Interviewer: A phenylalanine near the start of a helix marks this site on a nucleotidyltransferase domain-containing protein from Cytophagia.

The target sequence is: MIYKMVHRNTIFKQVRNVVHSFDPQARIILFGSRARGDHRQDSDWDFMVLTEKEFDWKQESDFRNKVYYDIELKTDAVIYATIENQKNWEIYKNADPFYINIAKEGVEI

The binder is a nanobody, starting as: QVQLVESGGGLVQAEGSLRLSCLVSGDVPSMRNVGWYRQAPGKQREFVARIFRDDDIYYADSVRGRFTISKDNSKKTLYLQMGSLQPEDTAVYYCRLYGTFAYWGQGTQVTVSS

Backbone model:
Amino acid sequence: MIYKMVHRNTIFKQVRNVVHSFDPQARIILFGSRARGDHRQDSDWDFMVLTEKEFDWKQESDFRNKVYYDIELKTDAVIYATIENQKNWEIYKNADPFYINIAKEGVEI
Amino acid sequence: QVQLVESGGGLVQAEGSLRLSCLVSGDVPSMRNVGWYRQAPGKQREFVARIFRDDDIYYADSVRGRFTISKDNSKKTLYLQMGSLQPEDTAVYYCRLYGTFAYWGQGTQVTVSS
Repeated sequence: MIYKMVHRNTIFKQVRNVVHSFDPQARIILFGSRARGDHRQDSDWDFMVLTEKEFDWKQESDFRNKVYYDIELKTDAVIYATIENQKNWEIYKNADPFYINIAKEGVEI
Repeated sequence: QVQLVESGGGLVQAEGSLRLSCLVSGDVPSMRNVGWYRQAPGKQREFVARIFRDDDIYYADSVRGRFTISKDNSKKTLYLQMGSLQPEDTAVYYCRLYGTFAYWGQGTQVTVSS
């Protein structure tokens, strides 16, 4: 891929643009190695997207396509976004170790 | 679309073992975030186990040391090896795949007799 280095702020801006085009009120949390700071240059970007909206399979496909065309294709970044209901997040961050770790180490963008 | 089909449930005596399988089919970009949940009659669905990124494995305290989650990415199959089963493990077990949107299977019944 042509783009080998991408600024963190560029990725955050583009992720916010895509996510907020689907839900302007969604919260976005970076997690994983890029939140901890122990990532490699080619490490994935893991985001948790918290929303009160419900998505169907077509909206999921549209979201994935927009991430690909607006971000991944232009930046050579690999973006994984997990969409979760905000109410479920409030429960899981106290009961599911995966969500507990995101609440502890994540960076809200 | 994505489908998840669980199998391997059944009736087992206390202290017994079962192995659950979950076949994932359809246009799945990855098995990156997968897990098992369960729901006993009259109770809320609860977390059991999860694999994230092949190497981050999580368990509920109630099953740690007794259950083992694993997957085969090439077969698109998620597994739950359940040992030292107790009557309180009786539940419908669901696999879950997280893509952008979470997917659930239909569930498989596990019944542990005393």

How do they meet?

Designer: That phenylalanine, target Phe98, lies against the binder's CDR2, while CDR3 reaches target Glu60, Ile83 and Glu84. Numbering is sequential along each chain, not by an antibody scheme. Every structure and binding verdict here is computed rather than measured.

Interviewer: In the first round, is binding diminished in the S30Q+Y58R variant?

Designer: Yes, it is predicted to fall sharply, so the starting design remains the current lead. Binder Ser30 in CDR1 only grazes target Tyr80, while Tyr58 in CDR2 rests against target Pro97 and Phe98. The variant has no reliable modelled placement. Losing the aromatic ring may be responsible, but this pair doesn't separate the two changes.

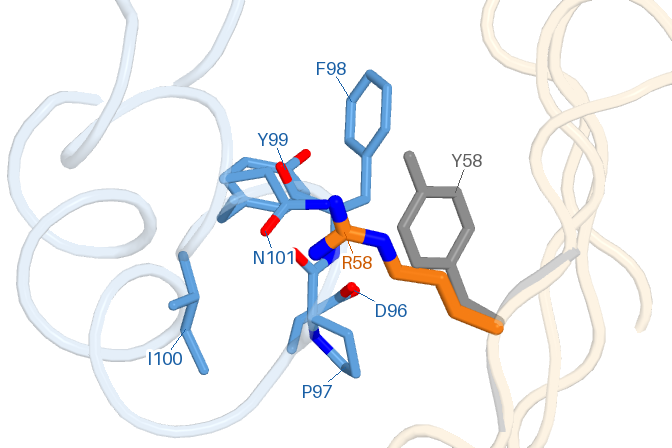
Y58R overlaid on the earlier pose, with the old side chain gray, the new one orange and target Asp96 through Asn101 blue. Here and below, any dashes link polar atoms that lie close in one sampled model; the text follows the consensus of the predictions, so the two can differ.

Interviewer: How would binding shift if the binder took on S30N?

Designer: It would probably not shift, and the change is not kept. Asparagine skims target Tyr80 much as serine does, suggesting that either small polar residue fits this edge. Binder Thr100 gains contact with target Arg64, to no evident benefit.

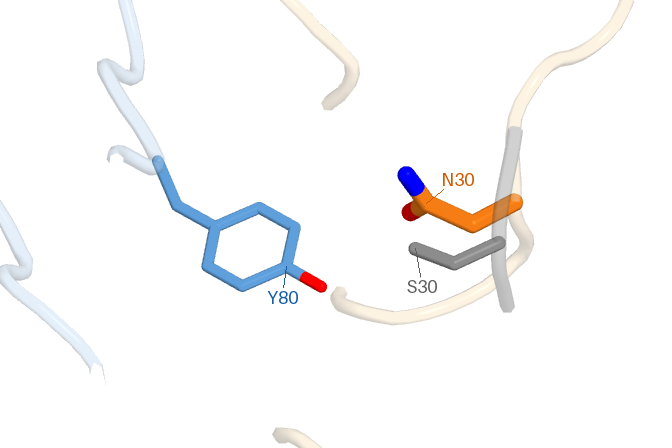
S30N beside target Tyr80.

Interviewer: Give me a call on Y58K: keep, cut, or indifferent?

Designer: Cut; predicted binding worsens. Tyrosine offers target Pro97 and Phe98 a flat face, which a flexible, charged lysine presumably replaces poorly. The variant's placement is too uncertain to describe its contacts.

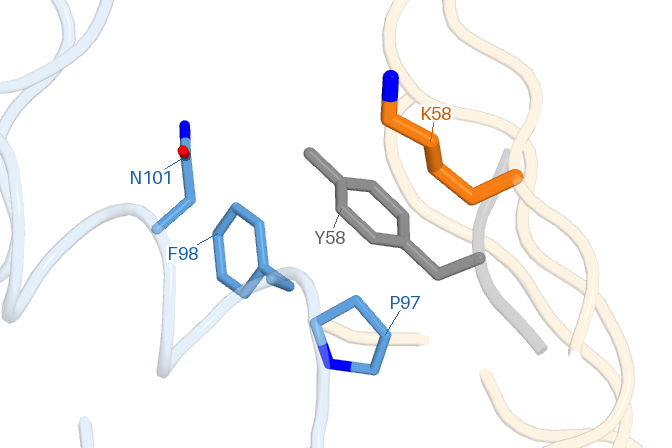
Y58K with target Pro97, Phe98 and Asn101.

Interviewer: Classify the effect of R96M on binding as increased, decreased, or unchanged.

Designer: Increased, by prediction, making this the current lead. Arg96 in CDR3 forms a salt bridge with target Glu84, whereas methionine has no persistent target contact. Elsewhere, binder Tyr103 gains packing against target Trp57. Perhaps confining a charged arginine costs more than its bridge repays, though the contacts alone don't establish that.

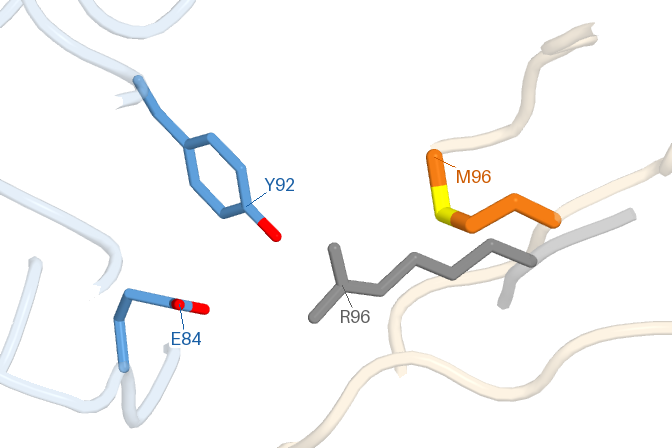
R96M with target Glu84 and Tyr92.

Interviewer: Is binding diminished with F52S?

Designer: Yes, modelled binding is diminished, so binder Phe52 stays. This CDR2 ring nestles against target Phe31 and Phe98, and serine seems too small and polar to fill its place. Despite some new packing elsewhere, binder Tyr58 also loses target Phe98, binder Arg32 loses its salt bridge to target Asp46, and binder Thr100 loses its hydrogen bond to target Glu60.

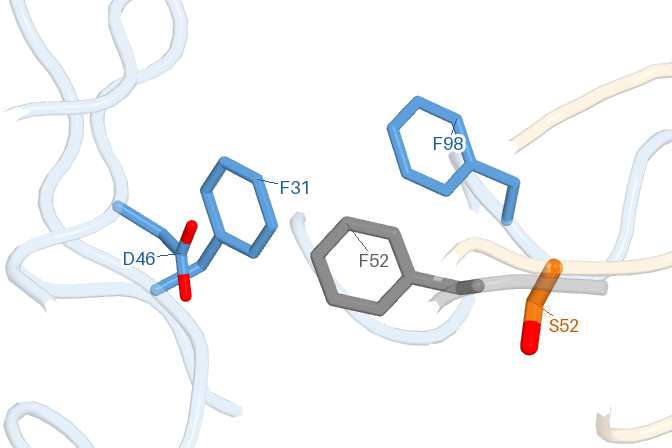
F52S with target Phe31, Asp46 and Phe98.

Interviewer: How would binding shift with S30N, now that R96M is in place?

Designer: It is expected to stay about level, and the current lead stands. Binder Ser30 has no lasting target contact here, and asparagine merely brushes target Tyr80, apparently too lightly to matter.

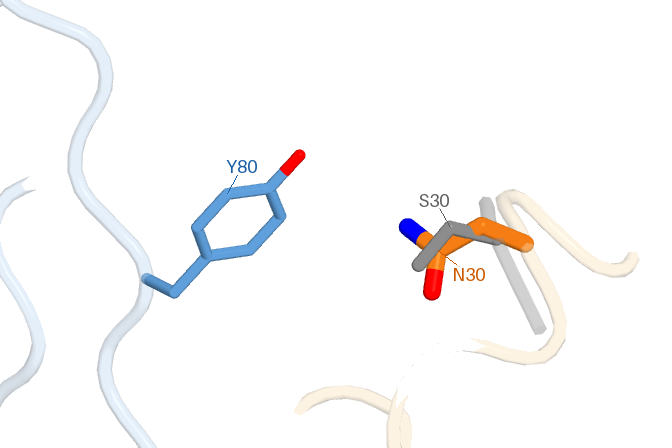
S30N near target Tyr80.

Interviewer: What is your call on R50K: keep, cut, or indifferent?

Designer: Cut; predicted binding worsens greatly. Arg50 in CDR2 both forms a salt bridge with target Asp96 and lies against target Phe98. With lysine, no dependable arrangement emerges. Since the charge is preserved, I infer that arginine's reach and flat guanidinium group are what suit an acid beside an aromatic ring.

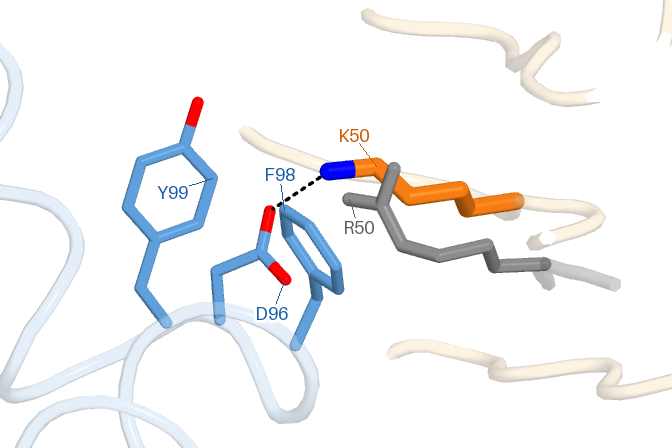
R50K with target Asp96, Phe98 and Tyr99.

Interviewer: Is binding increased, decreased, or unchanged by G99A?

Designer: Increased in the prediction, so it joins the current lead. Gly99 in CDR3 grazes target Ala81 and Thr82; alanine lightly touches target Glu60, Arg64 and Ala81, and binder Tyr103 gains packing against target Glu60. With so little direct contact, alanine may help by limiting the loop's flexibility.

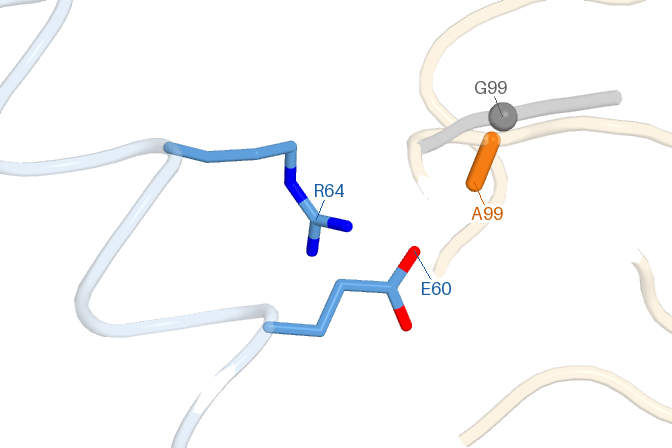
G99A with target Glu60 and Arg64.

Interviewer: Does T100K diminish binding?

Designer: Yes, the predicted loss is large, and threonine stays. Thr100 in CDR3 fits against target Glu60, Phe63 and Ile83, while its backbone hydrogen-bonds to that glutamate and to the isoleucine's backbone. The variant cannot be placed with confidence. A long, charged side chain probably disrupts this close fit.

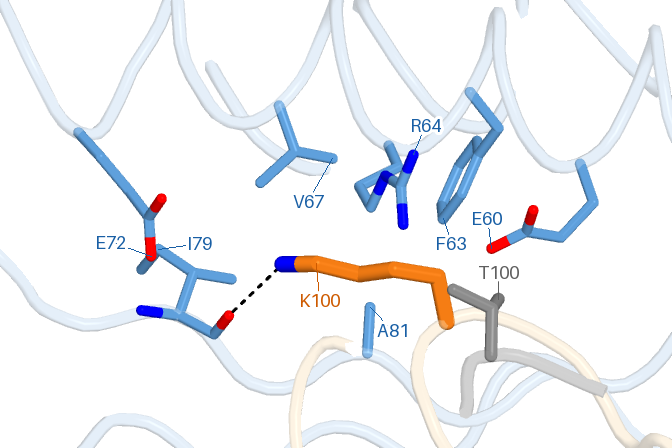
T100K among target residues including Glu60, Phe63, Arg64 and Val67.

Interviewer: How would binding shift if the binder took on Y58I?

Designer: It would likely weaken greatly, so the change is dropped. Isoleucine retains target Pro97 but loses target Phe98, and new packing between binder Tyr98 and target Tyr99 doesn't compensate. Being hydrophobic seems insufficient here; spanning both target rings may take tyrosine's breadth.

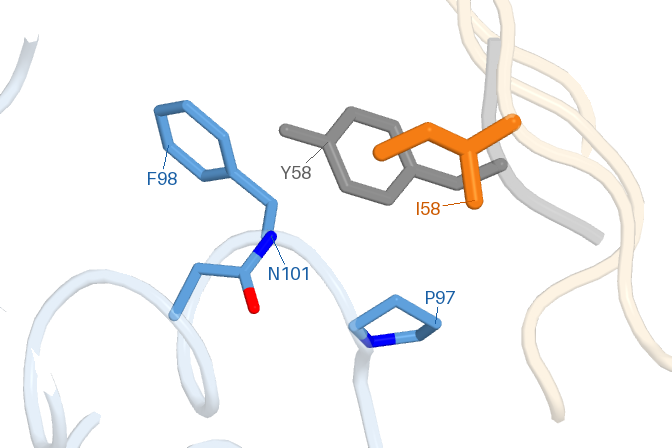
Y58I with target Pro97, Phe98 and Asn101.

Interviewer: Keep, cut, or indifferent on S30N+Y98F?

Designer: Keep; computed binding improves, and both enter the current lead. Binder Asn30 again just skims target Tyr80. In CDR3, Tyr98 contacts target Thr82 and hydrogen-bonds to target Glu84 and Tyr99. Phenylalanine gives up those bonds and packs against target Thr82 and Glu84. S30N alone is neutral in earlier rounds, which points toward Y98F, perhaps because the hydroxyl is costly to bury, but no variant isolates it.

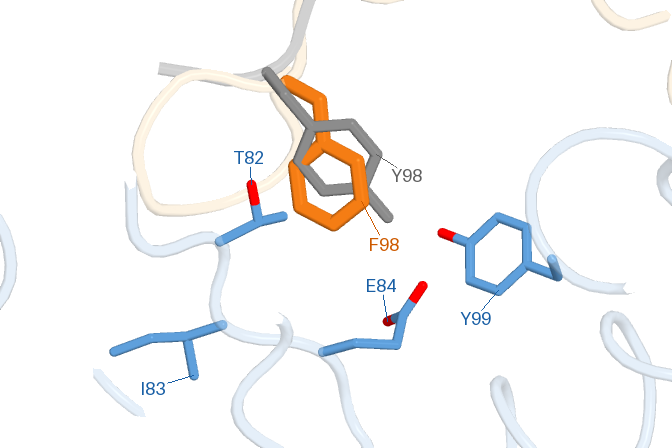
Y98F with target Thr82, Ile83, Glu84 and Tyr99.

Interviewer: Classify Y58H+F98A: is binding increased, decreased, or unchanged?

Designer: Decreased, as modelled, so neither is kept. Binder His58 holds target Pro97 but not target Phe98, and binder Ala98 loses the packing against target Thr82 and Glu84. Binder Ala99 gains a backbone hydrogen bond to target Thr82, and binder Thr100 reaches target Arg64. Either reduction in side-chain size could explain the decline.

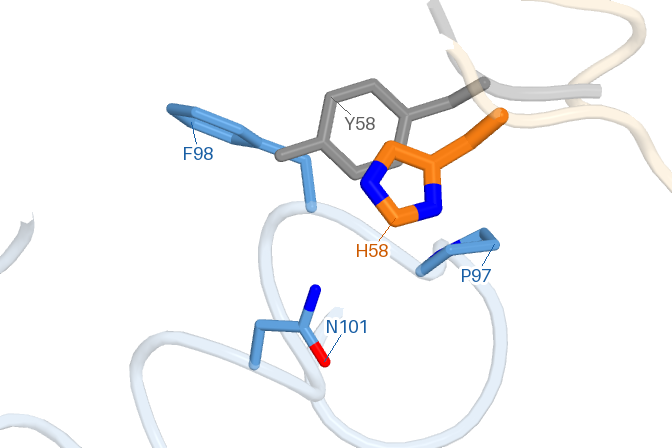
Y58H with target Pro97, Phe98 and Asn101.

Interviewer: Is binding diminished by the reversal M96R?

Designer: Yes, it is predicted to drop, so methionine remains. Arginine restores the salt bridge to target Glu84, and other contacts appear, including a bridge from binder Asp27 to target Arg64. However, binder Phe98 comes off target Glu84, and binder Tyr58 comes off target Phe98. That packing may be worth more than the added charge pairs.

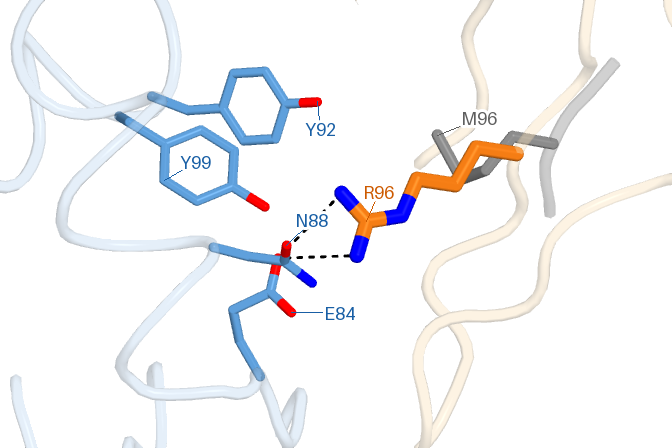
M96R with target Glu84, Asn88, Tyr92 and Tyr99.

Interviewer: How would binding shift with F101P?

Designer: It would probably strengthen, and this becomes the current lead. Phe101 in CDR3 lies against target Phe55, Glu60 and Ile83, with a backbone hydrogen bond to the glutamate. Proline meets target Glu54 instead, and the whole binder repositions.

Binder Pro29 gains target Trp57, binder Asn33 hydrogen-bonds to target Glu84, and binder Tyr37 moves its hydrogen bond from target Asp96 to Asn88. Binder Arg32 loses its bridges to target Asp44 and Asp46. Proline restricts the backbone and lacks an amide hydrogen, so it may favor a loop shape that seats better overall.

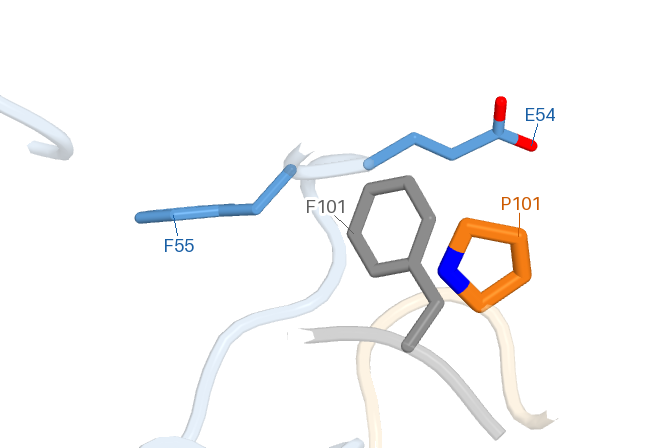
F101P near target Glu54 and Phe55, with the old binder overlaid on the new pose.

Interviewer: Give me a call on T100K in this arrangement.

Designer: Cut; predicted binding is much worse. Binder Thr100 now sits among target Thr51, Ile83, Glu84 and Asn85, and hydrogen-bonds to the backbone of target Phe55 through both its own backbone and its side chain. Lysine again leaves the placement unresolved. Both arrangements seem to need a compact residue here.

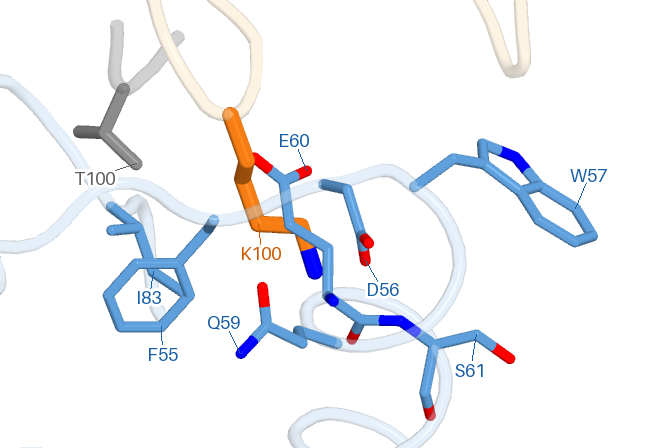
T100K overlaid on the earlier pose, with target residues including Phe55, Trp57, Glu60 and Ile83.

Interviewer: And M96R in this arrangement: increased, decreased, or unchanged?

Designer: Decreased, by prediction, so the current lead stands. Binder Met96 only brushes target Asn88. Arginine hydrogen-bonds to it, but binder Phe98 loses target Glu84, and binder Thr100 loses target Thr51 and Ile83. Again, arginine appears to gain a polar contact at the expense of nearby packing.

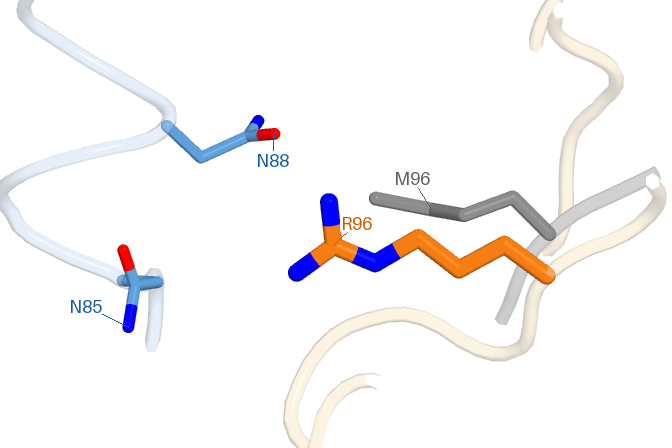
M96R with target Asn85 and Asn88.

Interviewer: Which design comes out best overall?

Designer: The one carrying S30N+R96M+Y98F+G99A+F101P. It is predicted to bind far better than the start, with a confidently modelled interface.

Its sequence is: QVQLVESGGGLVQAEGSLRLSCLVSGDVPNMRNVGWYRQAPGKQREFVARIFRDDDIYYADSVRGRFTISKDNSKKTLYLQMGSLQPEDTAVYYCMLFATPAYWGQGTQVTVSS

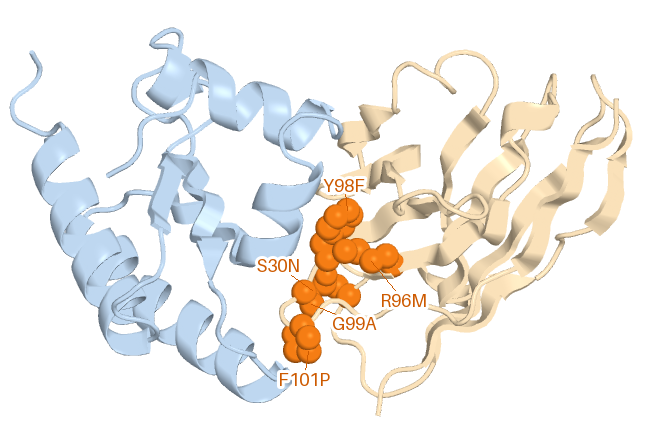
The final complex, with the target pale blue, the binder pale orange and side chains that differ from the start as orange spheres.

Interviewer: What does this target want from a binder?

Designer: The predictions favor surrounding target Phe98 with flat side chains from CDR2: Phe52, Tyr58 and Arg50, the last also pairing with target Glu84 and Asp96. Binder Arg53 bridges to target Asp44 and Asp46, while framework Tyr37 and Phe47 cover target Tyr92 and Pro97, though no round varies those positions.

In CDR3, they favor a compact threonine at 100, bonded to the target's backbone and flanked by alanine and proline, which probably shape the loop. Uncharged methionine suits 96, and the best design has phenylalanine at 98. They disfavor lysine at binder positions 50, 58 and 100, arginine at 96, and giving up the CDR2 rings. An extra salt bridge or hydrogen bond seems a poor trade when it disturbs the packing around it.